User: An arginine in a lysine- and arginine-rich loop stands out on this target, a RelE/ParE family toxin of a type II toxin-antitoxin system from a Planctomycetaceae bacterium.

Target sequence: MPKPIRLRPEAVAEATEARKWYEERSEAAAIGFLESLKDAFSQIEQRSGSHPVYDDPLRVVVLKKYPYIVLYRELADETEIVAIAHGRRKPGYWSDRLNQ

Starting minibinder: EEISLEELLDKIEEDEYDDEEIDEELLKAIKRYAEKKGRDPEEYLEYFRRYANLYEGYSPAAIRAALIILAWRVVRNGGRLLKIPEEEAEQ

Structure prediction before any mutation:
């Protein structure tokens, strides 16, 4: 049985900021972005161990049509979404999240 | 003027390069990085190519994002080319 997915507050904020950015340009783009995120979360929930290791213990799912990535890690009883980041962002900005 | 891979990645985050410039400059910086580590540049380019192939069918922007992530991973691991889990990247 797949573990439940939990988004860190920082990841929720990042997804919200990205959605708003796309919404200012196109409602369709914002909807598509959210659907892409839901698809990524579903993939992680179903096959959490099959995605590439990004930077141990983090794994990454790259969105197919948006330049965003989902960084997550497996915990004992849940899968934690650590960051939802634009691909240009410097990796490691989320490092303090791993110690919380 | 030639910049380090680390400096390039910082400038990309600061939005100093457009998408086409990123593609060109990243390739050059990867080659220089391999040479600095005493490694074969083609070994590094093949490693990045194999990683990009995991994202066949993705948009150019998405593939670029994946390659930027990989570049940072290489830098943060001191130039080591960590195993690519090919099975894990399949749909």
């Amino acid at each position: 049985m797949p573990k439940p997915i939990r988004l860190r507050p920082e990841a929720v904020a990042e997804a919200t900021e990205a959605r708003k950015w796309y919404e200012e340009r196109s409602e369709a783009a914002a909807i598509g972005f959210l659907e892409s995120l839901k698809d990524a979360f579903s993939q992680i929930e179903q096959r959490s161990g099959s995605h590439p290791v990004y930077d141990d213990p983090l794994r990454v799912v790259v969105l197919k049509k948006y330049p965003y990535i989902v960084l997550y890690r497996e915990l004992a009883d849940e899968t934690e979404i650590v960051a939802i980041a634009h691909g240009r962002r410097k990796p490691g900005y989320w490092s303090d999240r791993l110690n919380q | 003027e030639e910049i380090s891979l680390e400096e390039l990645l910082d400038k990309i985050e600061e939005d100093e390069y457009d998408d086409e410039e990123i593609d060109e400059e990243l390739l050059k910086a990867i080659k220089r990085y391999a040479e600095k580590k005493g490694r074969d540049p083609e070994e590094y380019l093949e490693y990045f190519r194999r990683y990009a192939n995991l994202y066949e069918g993705y948009s150019p922007a998405a593939i670029r994002a994946a390659l930027i992530i990989l570049a940072w991973r290489v830098v943060r691991n001191g130039g080591r080319l960590l195993k690519i889990p090919e099975e894990e990247a399949e749909q």

How does the binder sit against it?

Advisor: That arginine, target Arg88, faces the binder's acidic N-terminal region, while the binder's fourth helix and the loop before it lie against target Val62 to Pro67 and nearby residues. Every structure and effect described here is a computed prediction for the interface, not a measurement.

User: What does Ser59→Asp do in the binder?

Advisor: It is predicted to be neutral, so the starting design remains the running best. Either loop residue makes a backbone-to-backbone hydrogen bond with target Lys64 and rests against Lys65. That bond needs no particular side chain, which may explain the tolerance.

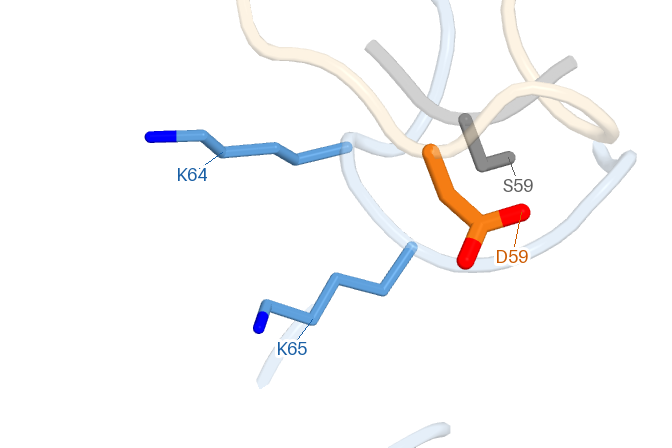
Binder Ser59→Asp beside target Lys64 and Lys65, with the old side chain gray, the new one orange and target residues blue. These views use one predicted model apiece and draw its polar contacts as dashes; only those that persist from model to model count as bonds in the text.

User: And Gln91→Asn, at the binder's C-terminus?

Advisor: The prediction is again neutral, and the mutation is left behind. Glutamine only grazes target Arg47, and the shorter asparagine has no lasting contact, so little is at stake.

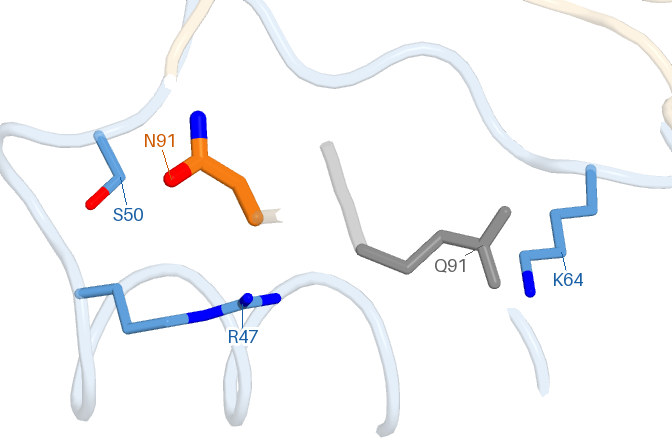
Binder Gln91→Asn with target Arg47, Ser50 and Lys64.

User: What about Glu13→Pro in the first helix?

Advisor: This is predicted to be deleterious and is dropped. The glutamate lies against target Arg89 and Lys90, forming a salt bridge with the former and a hydrogen bond to the latter's backbone. The proline design cannot be placed confidently on the target. Losing the carboxylate or distorting the helix could be responsible.

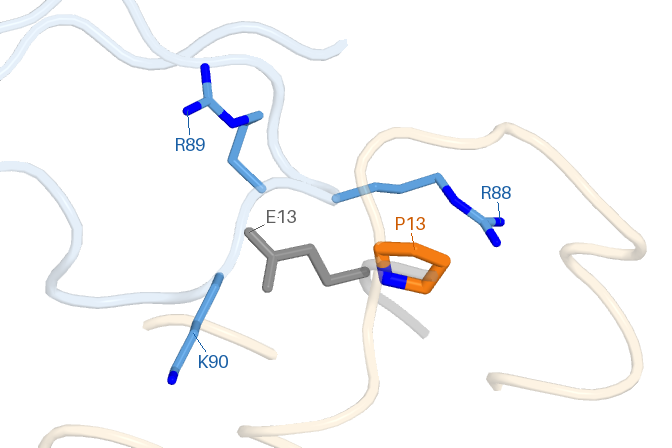
Binder Glu13→Pro with target Arg88, Arg89 and Lys90.

User: How does Ala62→Ser fare in the fourth helix?

Advisor: It is predicted to be strongly beneficial, and this design becomes the running best. Alanine simply rests against target Lys64, whereas serine hydrogen-bonds to the backbone of target Leu63, Lys64 and Tyr66. A small hydroxyl seems well suited to this loop, satisfying its polar backbone groups with little added bulk.

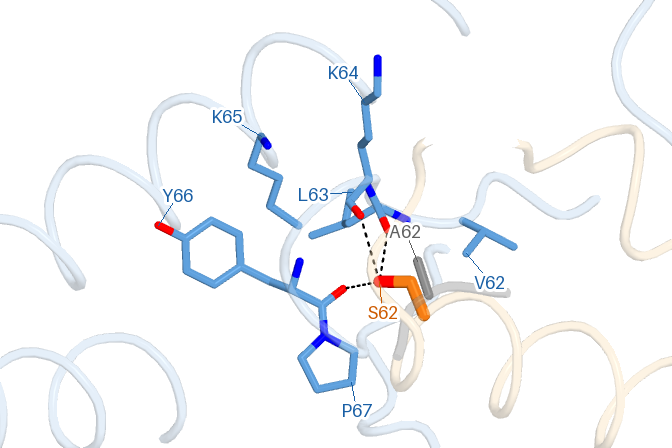
Binder Ala62→Ser with the target stretch from Val62 to Pro67.

User: Farther along that helix, what of Arg73→Asp?

Advisor: The predicted effect is neutral, so arginine stays. It hydrogen-bonds to the backbone of target Val53 and Tyr54 and lies against Tyr54, which aspartate scarcely reaches. The contacts do not explain why that loss costs so little.

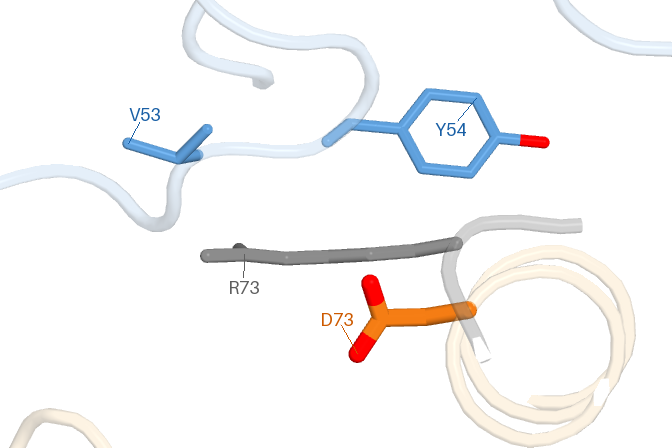
Binder Arg73→Asp with target Val53 and Tyr54.

User: What happens with Tyr58→Glu and Ile68→Val together?

Advisor: The pair is predicted to be strongly deleterious and is discarded. In the running best, the loop's Tyr58 covers target Val62, Leu63 and Lys64, and Ile68 in the fourth helix touches target Pro91. With both changed, no reliable binding arrangement emerges. Putting a charge in place of a ring on a largely nonpolar patch is a plausible cause, but the two effects cannot be separated.

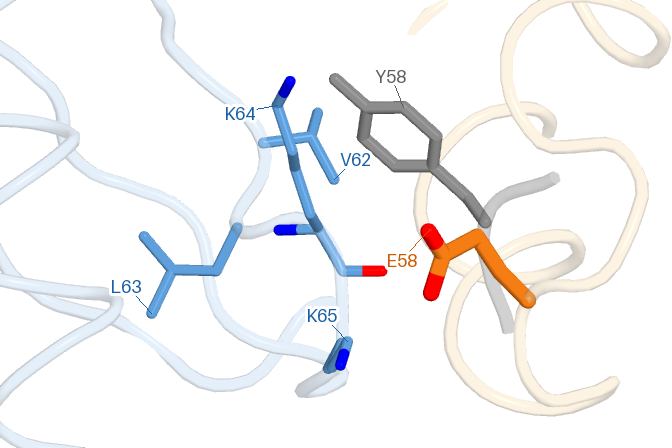
Binder Tyr58→Glu with target Val62, Leu63, Lys64 and Lys65.

User: And the binder's Ile69→Phe, in the fourth helix?

Advisor: Predicted to be beneficial, it joins Ser62 in the running best. Isoleucine contacts target Tyr54, Ile69 and Trp94; phenylalanine keeps these and also reaches Val60 and Pro91, apparently filling a hydrophobic pocket more fully. Elsewhere, binder Ile12 and Arg76 gain hydrogen bonds to target Arg88 and Tyr54, respectively, while binder Asp10 and Glu13 lose their salt bridges to target Lys90 and Arg89.

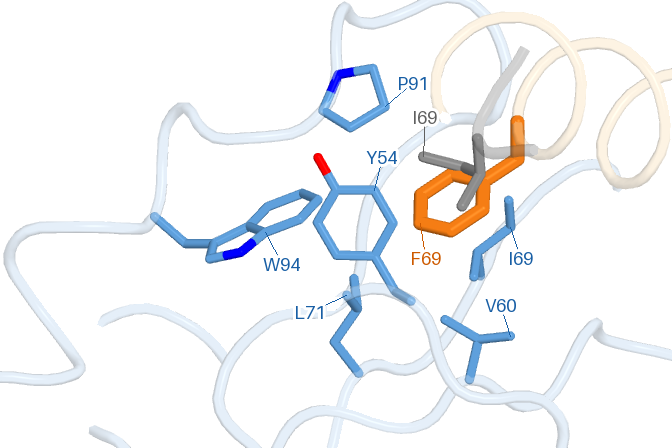
Binder Ile69→Phe among target Tyr54, Val60, Ile69, Leu71, Pro91 and Trp94.

User: What does Ala66→Gly do in the same helix?

Advisor: The mutation is predicted to be deleterious, so alanine remains. Both residues only brush target Val62, but binder Arg73 loses its hydrogen bond to the backbone of target Tyr54. Glycine may loosen the helix that presents so many interface side chains.

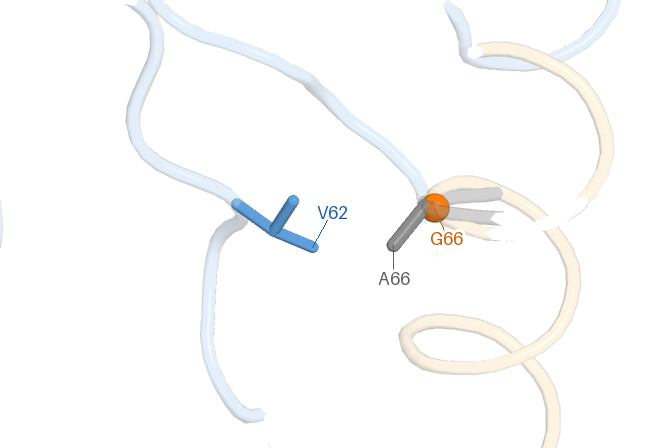
Binder Ala66→Gly with target Val62.

User: How about Asp19→Phe in the second helix?

Advisor: The prediction is deleterious, and aspartate is kept. Its salt bridge to target Arg88 gives way to phenylalanine packing against Pro67, His86 and Arg88. Binder Ile12 and Tyr17 also lose their backbone hydrogen bonds to that arginine, and Asp15 its salt bridge. The added packing seems a poor exchange for this polar network.

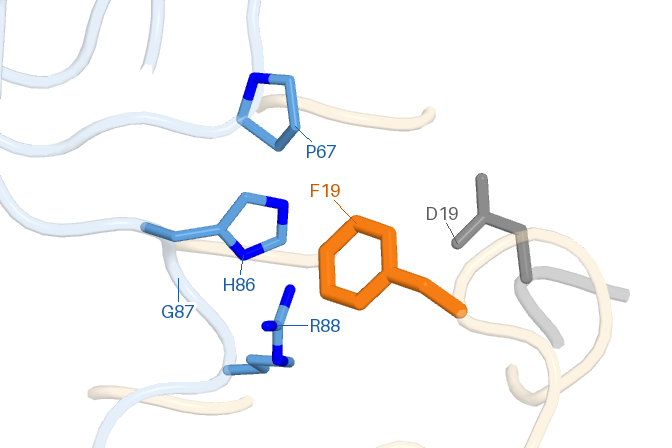
Binder Asp19→Phe with target Pro67, His86, Gly87 and Arg88, the old binder overlaid on the new pose.

User: And Glu88→Leu in the binder's C-terminal loop?

Advisor: This one is predicted to be beneficial and enters the running best. The glutamate, which lies against target Ser50 and His51 in the starting design, has no consistent contact by this stage. Leucine settles against target Pro52, whose nonpolar ring probably suits a hydrocarbon neighbor.

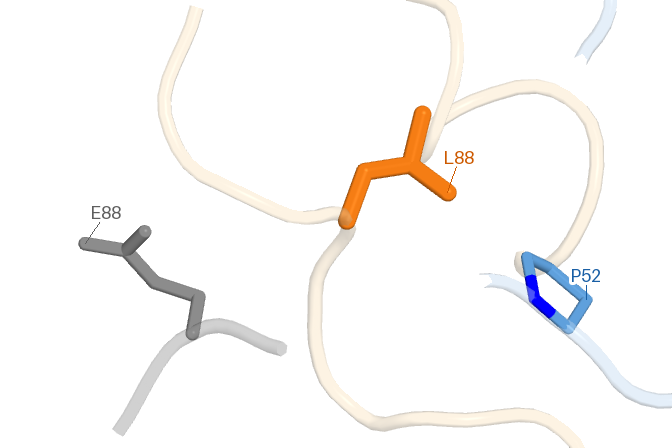
Binder Glu88→Leu with target Pro52, the old binder overlaid on the new pose.

User: What about Leu82→Pro in that loop?

Advisor: It is predicted to be neutral and is not adopted. Neither residue holds a contact with the target, and the loop appears to accommodate proline's rigidity.

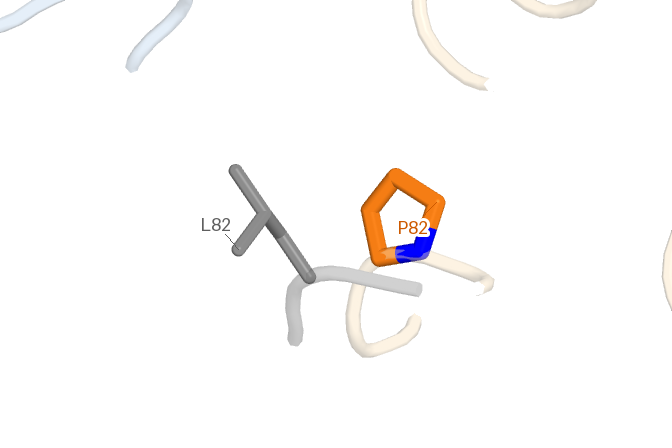
Binder Leu82→Pro, with no target residue near enough to draw.

User: What comes of combining Asp18→Ser with Trp72→Arg?

Advisor: Together they are predicted to be strongly deleterious, and neither is kept. Loop position 18 only skims target Arg88 either way. In the fourth helix, Trp72 lies against target Lys90 and Pro91; arginine retains those contacts, adds Arg89 and hydrogen-bonds to the backbone of Arg88 and Arg89. Binder Asp10 regains its salt bridge to target Lys90 and binder Ala89 meets target His51, but Phe69 loses target Pro91. Adding a positive charge and removing a negative one beside a basic loop may outweigh the new contacts, though neither mutation is tested alone.

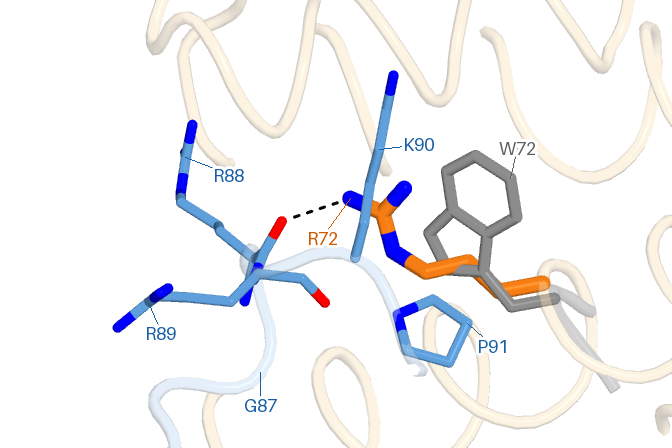
Binder Trp72→Arg with the target loop from Gly87 to Pro91.

User: And Ile84→Leu in the C-terminal loop?

Advisor: Neutral is the prediction, leaving the running best as it is. These similar side chains both lack any persistent contact with the target.

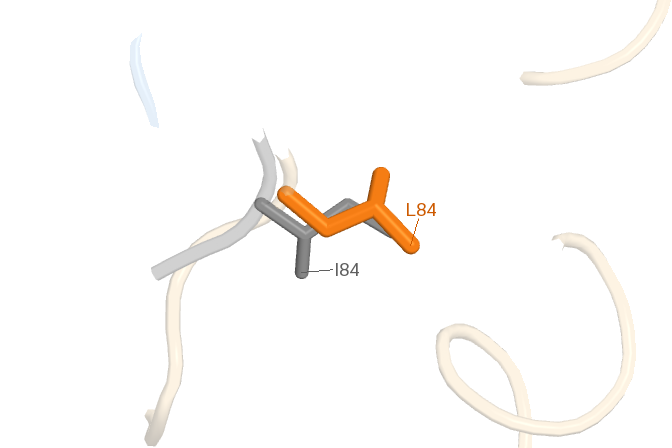
Binder Ile84→Leu, with no target residue close enough to show.

User: Returning to the second helix, what does Asp19→Asn do?

Advisor: It is predicted to be strongly deleterious and is rejected. Asparagine still hydrogen-bonds to target Arg88 but cannot form aspartate's salt bridge. Since it keeps nearly the same shape, and uncharged phenylalanine also fares poorly, the negative charge is probably what matters.

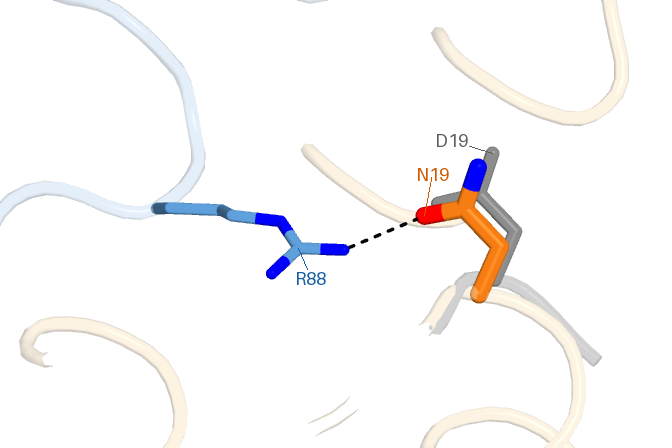
Binder Asp19→Asn with target Arg88.

User: How does Tyr55→Trp fare in the third helix?

Advisor: Tryptophan is predicted to be deleterious, so tyrosine stays. Both rings rest on target Val62, and the new design even adds contacts from binder Ala66 to target Val62 and from binder Arg76 to target Asp55. These contacts leave the decline unexplained.

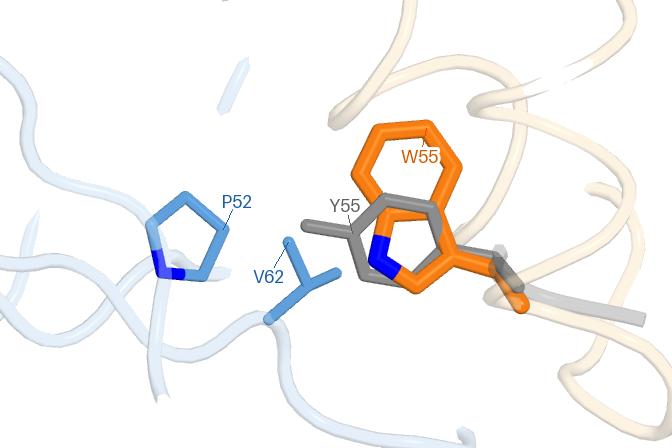
Binder Tyr55→Trp with target Pro52 and Val62.

User: What about Asp15→Gly together with Arg76→Met?

Advisor: The combination is predicted to be beneficial, and both pass into the running best. Asp15, in a loop, gives up its salt bridge to target Arg88, which glycine hardly touches. Arg76, in the fourth helix, gives up one to target Asp55, and methionine just grazes target Lys90 and Pro91. Binder Phe69 also loses target Trp94. The contacts do not account for the gain, and neither mutation can be credited alone.

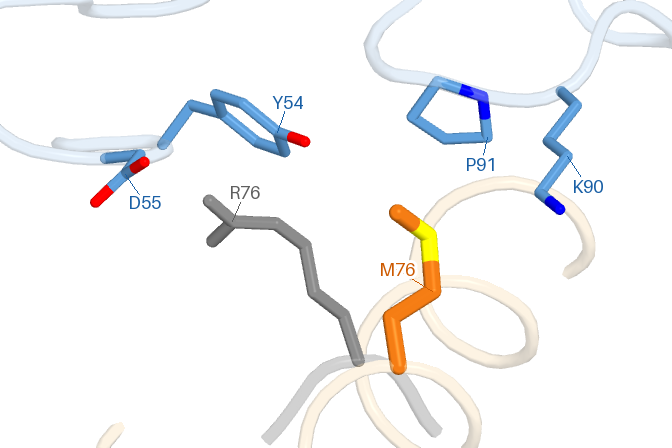
Binder Arg76→Met with target Tyr54, Asp55, Lys90 and Pro91.

User: And Ala65→Gln in the fourth helix?

Advisor: It is predicted to be strongly deleterious, so alanine is retained. Alanine sits against target Pro67, and glutamine extends to Gly87 as well. Binder Phe69 regains target Trp94 but loses Val60, and binder Ala89 meets target His51. Meanwhile, target Arg88 loses its hydrogen bond from the binder's Ile12 backbone and its packing with Glu13. The longer side chain probably crowds a tight spot and shifts the interface.

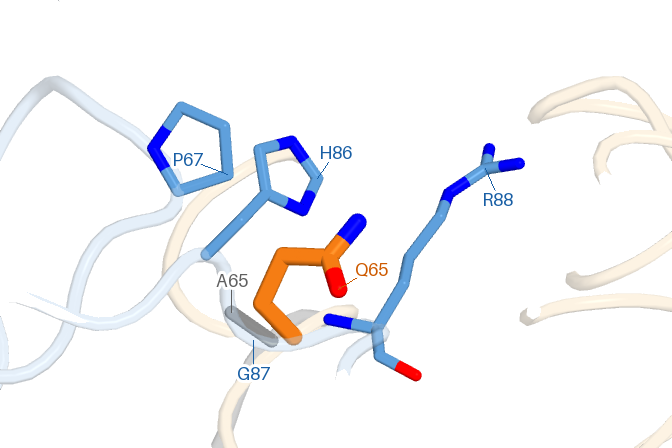
Binder Ala65→Gln with target Pro67, His86, Gly87 and Arg88.

User: Which design is best overall?

Advisor: The one carrying Asp15→Gly, Ala62→Ser, Ile69→Phe, Arg76→Met and Glu88→Leu. Its interface is confidently modelled and predicted to be far better than the starting one.

Final sequence: EEISLEELLDKIEEGEYDDEEIDEELLKAIKRYAEKKGRDPEEYLEYFRRYANLYEGYSPASIRAALIFLAWRVVMNGGRLLKIPEELAEQ

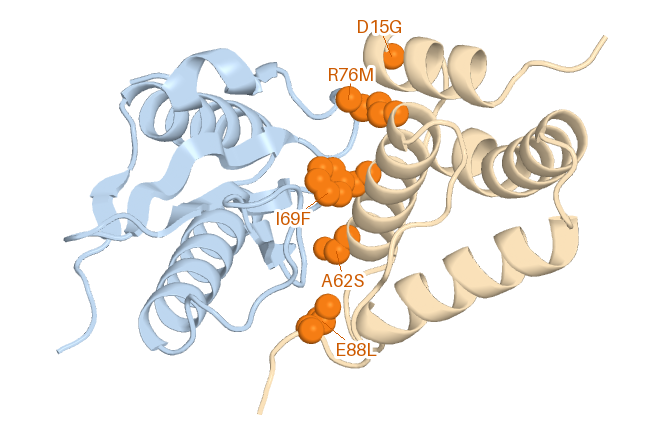
The whole final complex, with the target pale blue, the binder pale orange and side chains that differ from the start as orange spheres.

User: So what does this target want from a binder?

Advisor: The predictions favor a negative charge at binder position 19 for target Arg88, supported by the backbones of Ile12 and Tyr17, with Glu13 alongside the same basic loop. They favor a small hydroxyl at binder 62 for the target's Leu63 to Tyr66 backbone, phenylalanine at binder 69 for the pocket around target Tyr54, Val60, Ile69 and Pro91, and leucine at binder 88 near target Pro52. Binder Tyr55 is preferred to tryptophan, and Tyr58 and Trp72 look worth keeping, although each is changed only in a pair.

They disfavor removing the charge at binder 19, proline at 13, glycine at 66 and a bulkier residue such as glutamine at 65. Binder positions 59, 73, 82, 84 and 91 tolerate the substitutions tried. Extra contacts alone do not ensure a better prediction: each side chain's size and charge need to suit the patch it faces.